# Tuning a minibinder against a NIPSNAP domain

The target was a NIPSNAP domain-containing protein, possibly a single domain of a longer chain. Its binding site was mostly helical, with nonpolar side chains bordered by polar and charged ones.

Target sequence: MDEVIDVFLEYKIDQNYVTQYEEYMPTVKRMLETFGAYDIKWFEAANDQPYLYVEMFKVNKHEHYEAIKSLRQAEENHFSKEFALFVDGGARKIHCWAFKQKKI

The starting design was an 87-residue minibinder: NSEEELKELEKEFEKFMKGGKVKDLEKFLKIAKKMSDASGNKNLINVVKFVIGQFEEVKGDYEKFMEKLEDFKEQATMILEMIRASQ

The site took in target residues R30 to G36 and K61 to H78, which the binder met mainly with its third and fourth helices. Every structure and binding effect here was computed, and none was measured. Each mutant was built on the best design so far, called the working design.

1. The N43→Q mutant was set against the starting design, and its predicted binding was indistinguishable. On binder helix 3, N43 had touched and hydrogen-bonded to target S70. Glutamine rested against S70 and A74 and bonded to the Q73 backbone, while binder N41 lost its hydrogen bond to target E76. The gains and losses may have cancelled, and N43 stayed.

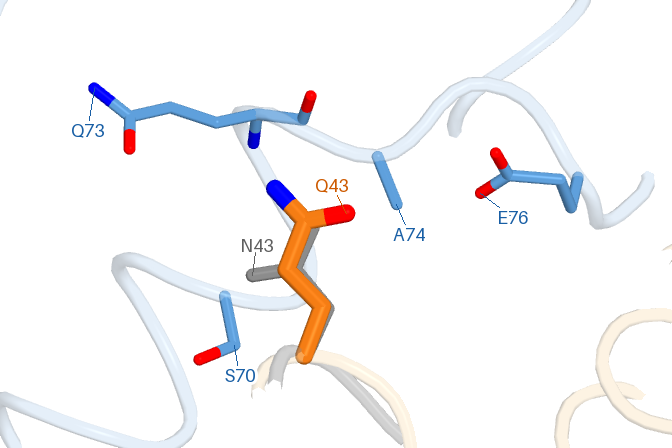
Binder N43→Q beside target S70, Q73, A74 and E76, with the old side chain gray, the new one orange and target residues blue. Only one of the repeated predictions is pictured each time, with dashes for its possible hydrogen bonds; only those that persist from model to model count as bonds in the text.

2. The predicted affinity conferred by E81→Y trailed that of the working design. The glutamate, on helix 4, had lain against target N77 and H78 and hydrogen-bonded to the H78 backbone. Tyrosine could not be placed reliably, so its contacts offered no explanation.

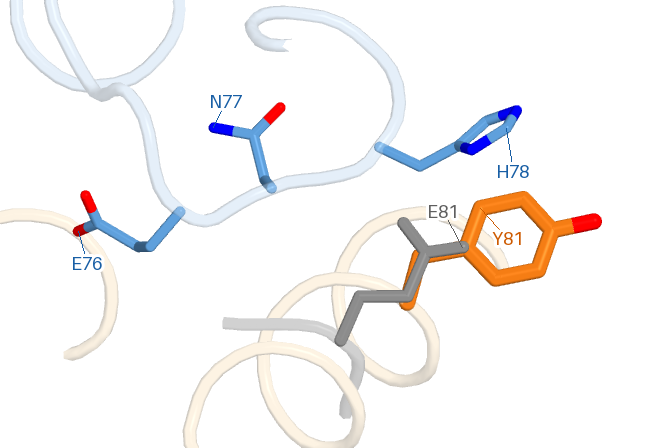
Binder E81→Y near target E76, N77 and H78.

3. For E81→F, the computed verdict was a loss. Phenylalanine also had no dependable placement. Neither ring could accept a backbone hydrogen bond as well as a carboxylate, a possible reason for both results.

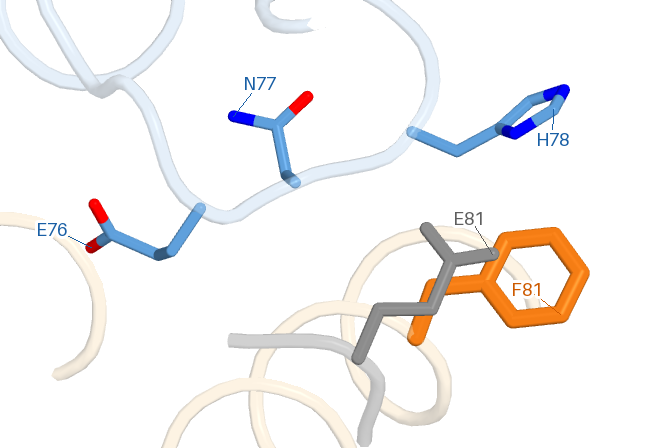
Binder E81→F near target E76, N77 and H78.

4. With M78→I applied, binding was predicted to strengthen. This helix 4 methionine had sat against the nonpolar target residues M31, F35 and L71. Isoleucine kept them and added N77, and its stiffer, branched shape may have fitted the patch more snugly. I78 was carried forward.

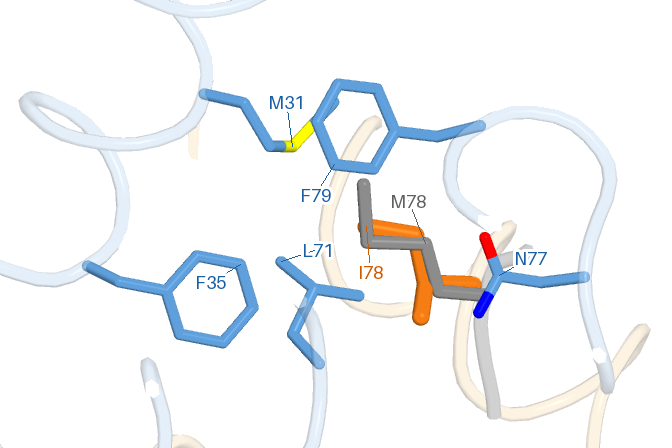
Binder M78→I among target M31, F35, L71, N77 and F79.

5. N43→K left the design a stronger predicted binder. Lysine gave up the hydrogen bond to target S70 but lay along S70, Q73 and A74, and the bond from binder N41 to target E76 disappeared again. Glutamine had reached the same area without benefit, so lysine's longer chain or positive charge may have mattered, although no salt bridge appeared. K43 joined the working design.

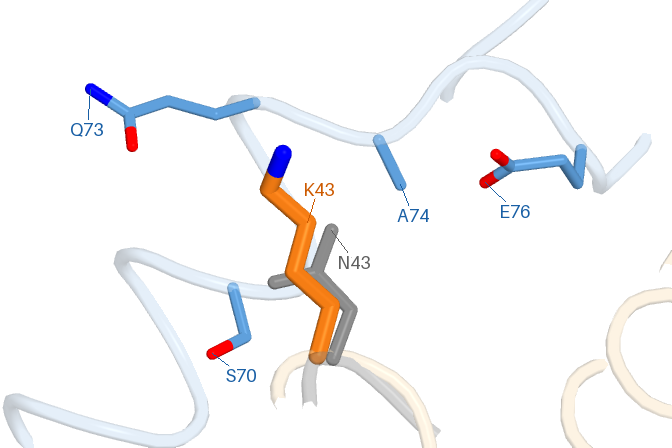
Binder N43→K beside target S70, Q73, A74 and E76.

6. Modelled binding by the E74→K mutant fell far behind that of the working design. On helix 4, E74 had formed a salt bridge with target R30 and touched M31. The lysine's position was uncertain, but replacing an attraction to arginine with a like charge was a plausible cause.

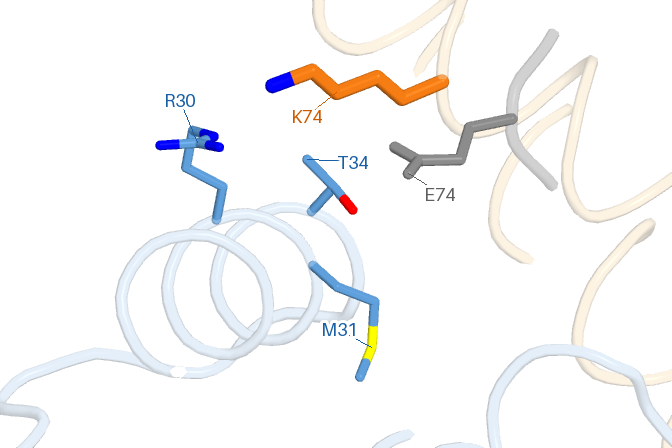
Binder E74→K near target R30, M31 and T34.

7. Set against the working design, the E81→R mutant was predicted to be far inferior. By now E81 bonded to both the backbone and side chain of target H78, and arginine kept neither bond, merely resting against H78. Contact with target N77 went too, while binder I78 lost M31 and N77 and binder M82 lost E76. The disturbance seemed to spread along helix 4.

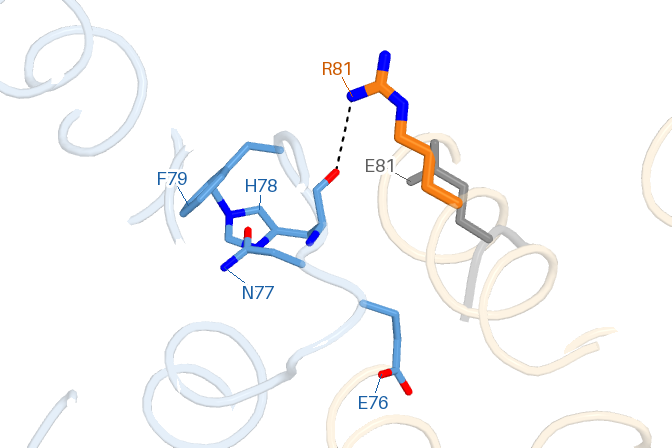
Binder E81→R near target E76, N77, H78 and F79.

8. The computed affinity conferred by I78→M was far below that of the working design. This reversal, made with K43 present, kept target L71 and N77 but traded M31 for F35 and F79. Methionine still found nonpolar partners, which suggested that shape mattered more than oiliness alone. I78 stayed.

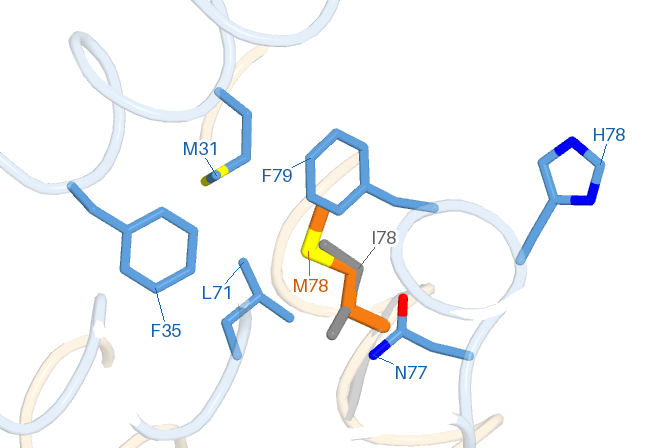
Binder I78→M among target M31, F35, L71, N77, H78 and F79.

9. The predicted verdict on V47→I was a large gain. Valine, on helix 3, had touched only target F35, whereas isoleucine also reached S70 and L71. One extra carbon probably filled spare room beside the nonpolar patch while preserving the branched shape. I47 was carried forward.

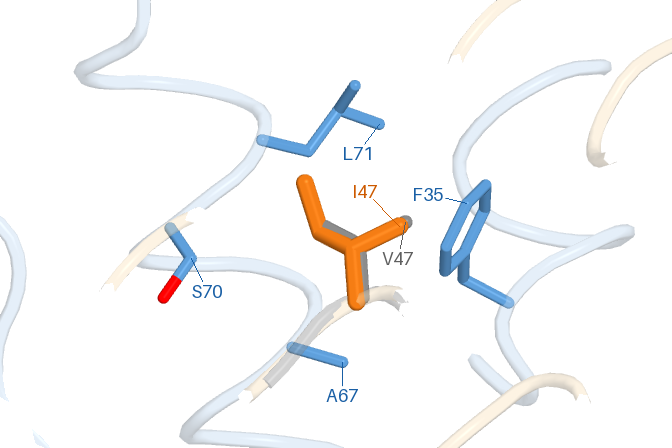
Binder V47→I beside target F35, A67, S70 and L71.

10. With E81→N in place, binding was expected to weaken sharply. Asparagine only grazed target E76 and H78 and made neither of glutamate's hydrogen bonds, though binder M82 picked up contact with target N77. Polarity alone seemed insufficient in a shorter, uncharged side chain.

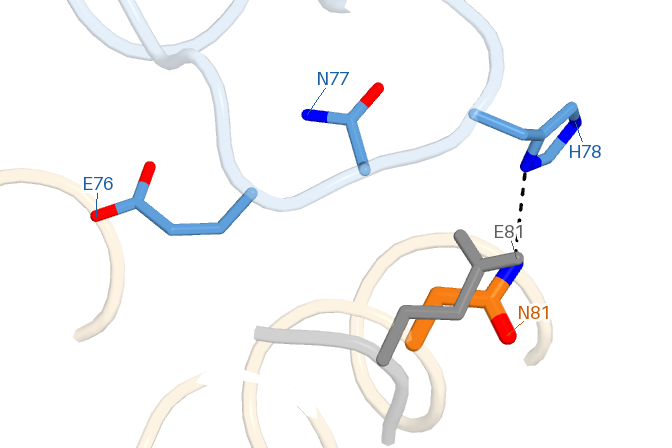
Binder E81→N near target E76, N77 and H78.

11. K42→E left the design about as good a binder in the model. Both side chains at this helix 3 position merely brushed target S70, which probably explained why reversing the charge mattered so little. K42 was retained.

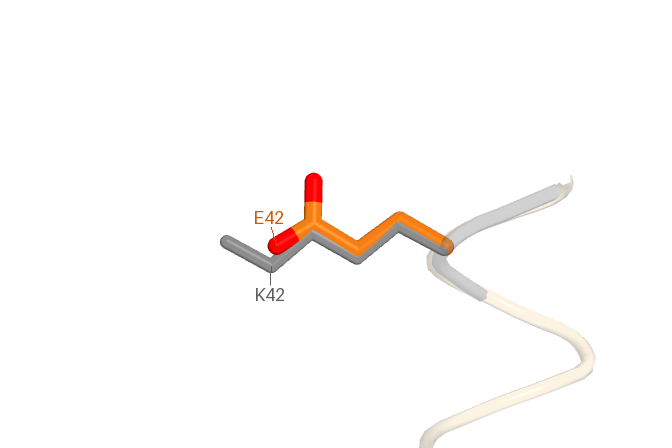
Binder K42→E, with no target residue close enough to be drawn.

12. Predicted binding by the A85→S mutant resembled that of the working design. Near the end of helix 4, alanine and serine both rested against target E76. The added hydroxyl found no hydrogen bond across the interface, and A85 stayed.

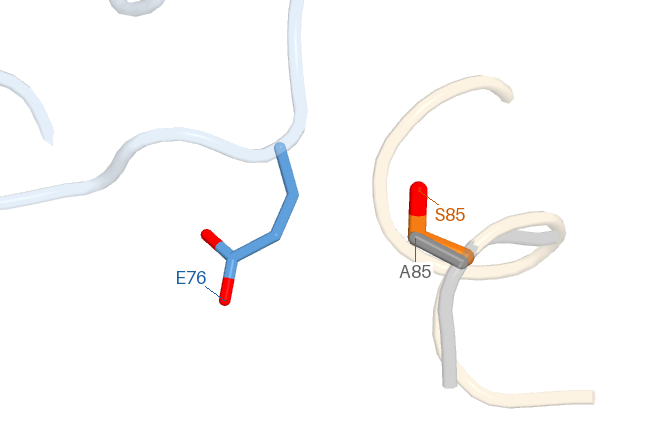
Binder A85→S beside target E76.

13. The F50→Y mutant was compared with the working design, and its computed binding was much the same. Tyrosine preserved this helix 3 ring's contacts with target F35, H64 and A67 and added a hydrogen bond to the T34 backbone. Binder N41 also regained its bond to target E76. The new bonds may only have repaid the cost of removing polar groups from water, and F50 stayed.

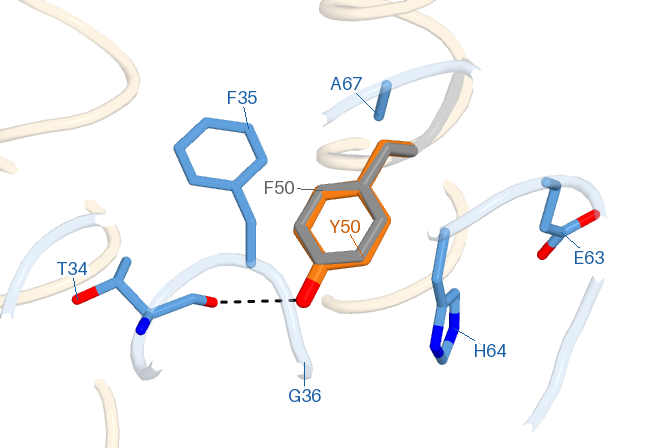
Binder F50→Y beside target T34, F35, G36, E63, H64 and A67.

14. The predicted affinity conferred by Q75→I exceeded that of the working design. Glutamine, on helix 4, had lain against target T34 and F35 and bonded to the T34 backbone. Isoleucine lost the bond but kept both neighbours. A nonpolar surface apparently suited the threonine methyl and phenylalanine ring better than an amide did, and I75 was adopted.

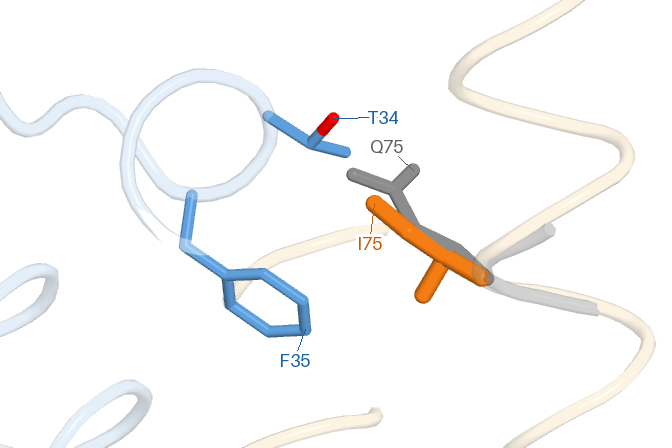
Binder Q75→I beside target T34 and F35.

15. For F50→L, the computed verdict was a heavy loss. Leucine still touched target F35, H64 and A67, and binder I78 gained contact with target H78, but the salt bridge from binder E57 to target K61 vanished. Since tyrosine had been tolerated, a broad aromatic ring probably filled this space in a way leucine could not.

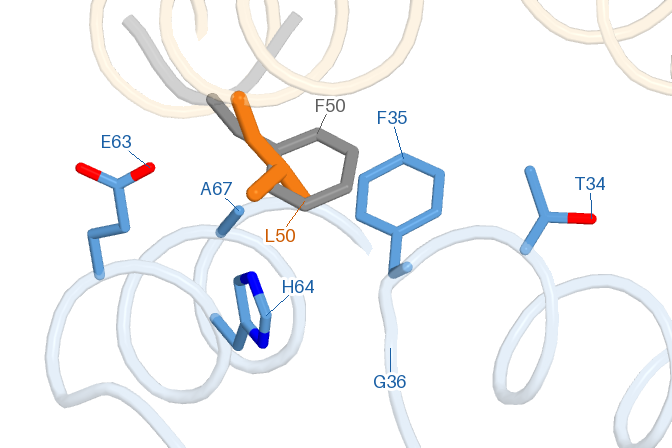
Binder F50→L beside target T34, F35, G36, E63, H64 and A67.

16. When E81→M was applied, binding was predicted to weaken greatly. Methionine lay against target N77 and H78 as glutamate had, but without the hydrogen bonds to H78. This pointed to the carboxylate as the valuable part of E81.

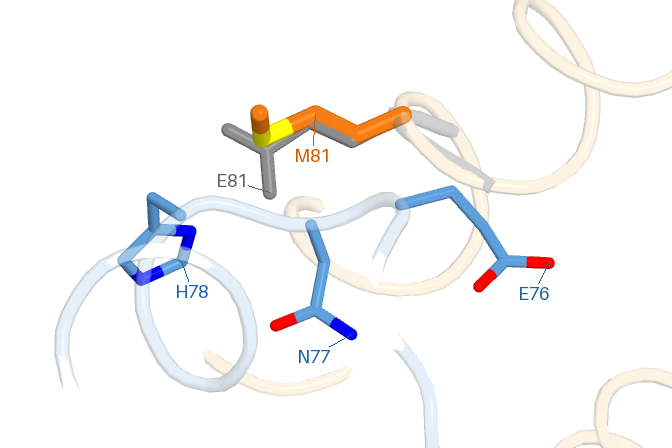
Binder E81→M near target E76, N77 and H78.

17. K43→W left the design a far weaker predicted binder. Tryptophan touched the same target residues as lysine, S70, Q73 and A74, so the contacts did not explain the drop. Its rigid bulk or lack of charge may have suited this largely polar edge poorly.

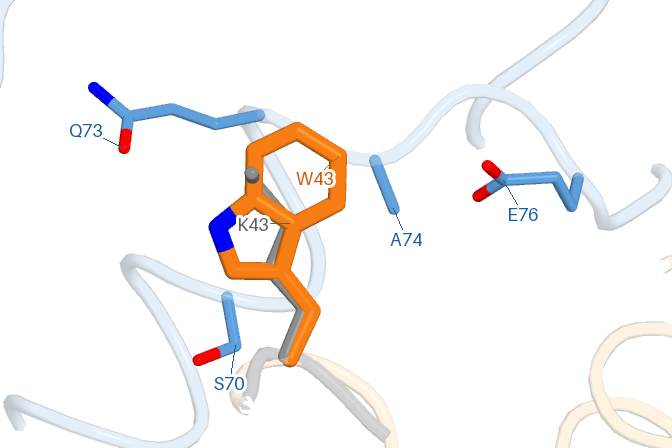
Binder K43→W beside target S70, Q73, A74 and E76.

18. Modelled binding by the G53→S mutant was close to that of the working design. This helix 3 glycine had no consistent partner on the target, and serine only skimmed E63. The position seemed peripheral, and G53 was kept.

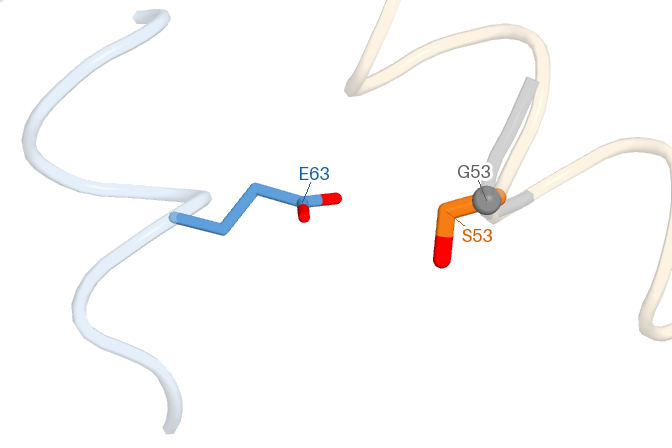
Binder G53→S near target E63.

19. Set against the working design, the E74→H mutant was predicted to be inferior. Glutamate had paired with target R30, touched M31 and by this stage bonded to T34. Histidine held no lasting contact, and a new bond from binder D71 to target T34 did not make up the difference. As with lysine, losing the negative charge opposite R30 was the likely cost.

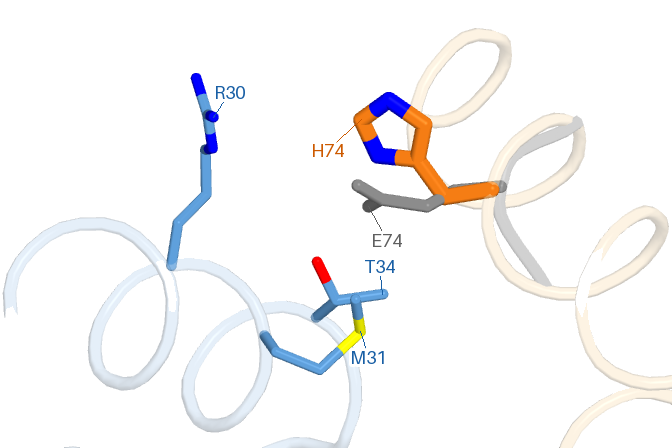
Binder E74→H near target R30, M31 and T34.

The best design overall carried N43→K, V47→I, Q75→I and M78→I. It was predicted to bind far better than the starting design, with a confidently modelled interface.

Final sequence: NSEEELKELEKEFEKFMKGGKVKDLEKFLKIAKKMSDASGNKKLINIVKFVIGQFEEVKGDYEKFMEKLEDFKEIATIILEMIRASQ

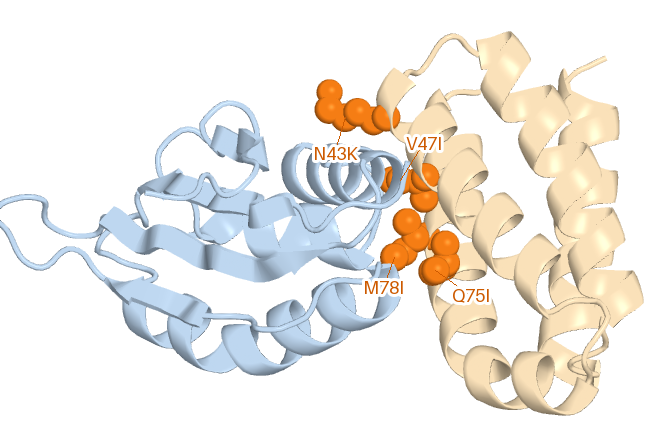
The final complex, with the target pale blue, the binder pale orange and side chains that differ from the start shown as orange spheres.

The predictions favored a nonpolar center built around target M31, F35 and L71, with isoleucine at binder positions 47, 75 and 78. Position 50 needed an aromatic ring against target F35, H64 and A67, and phenylalanine and tyrosine served about equally.

Around that center, they favored glutamate at binder position 74 opposite target R30, glutamate at 81 bonding to target H78, and lysine at 43 along target S70, Q73 and A74. Binder N46, E57, D71 and M82 also made contacts but were never varied, while positions 42, 53 and 85 tolerated the single change each received. The choices to avoid, by these predictions, were methionine at 78, leucine at 50, tryptophan at 43 and every replacement tried for E74 or E81.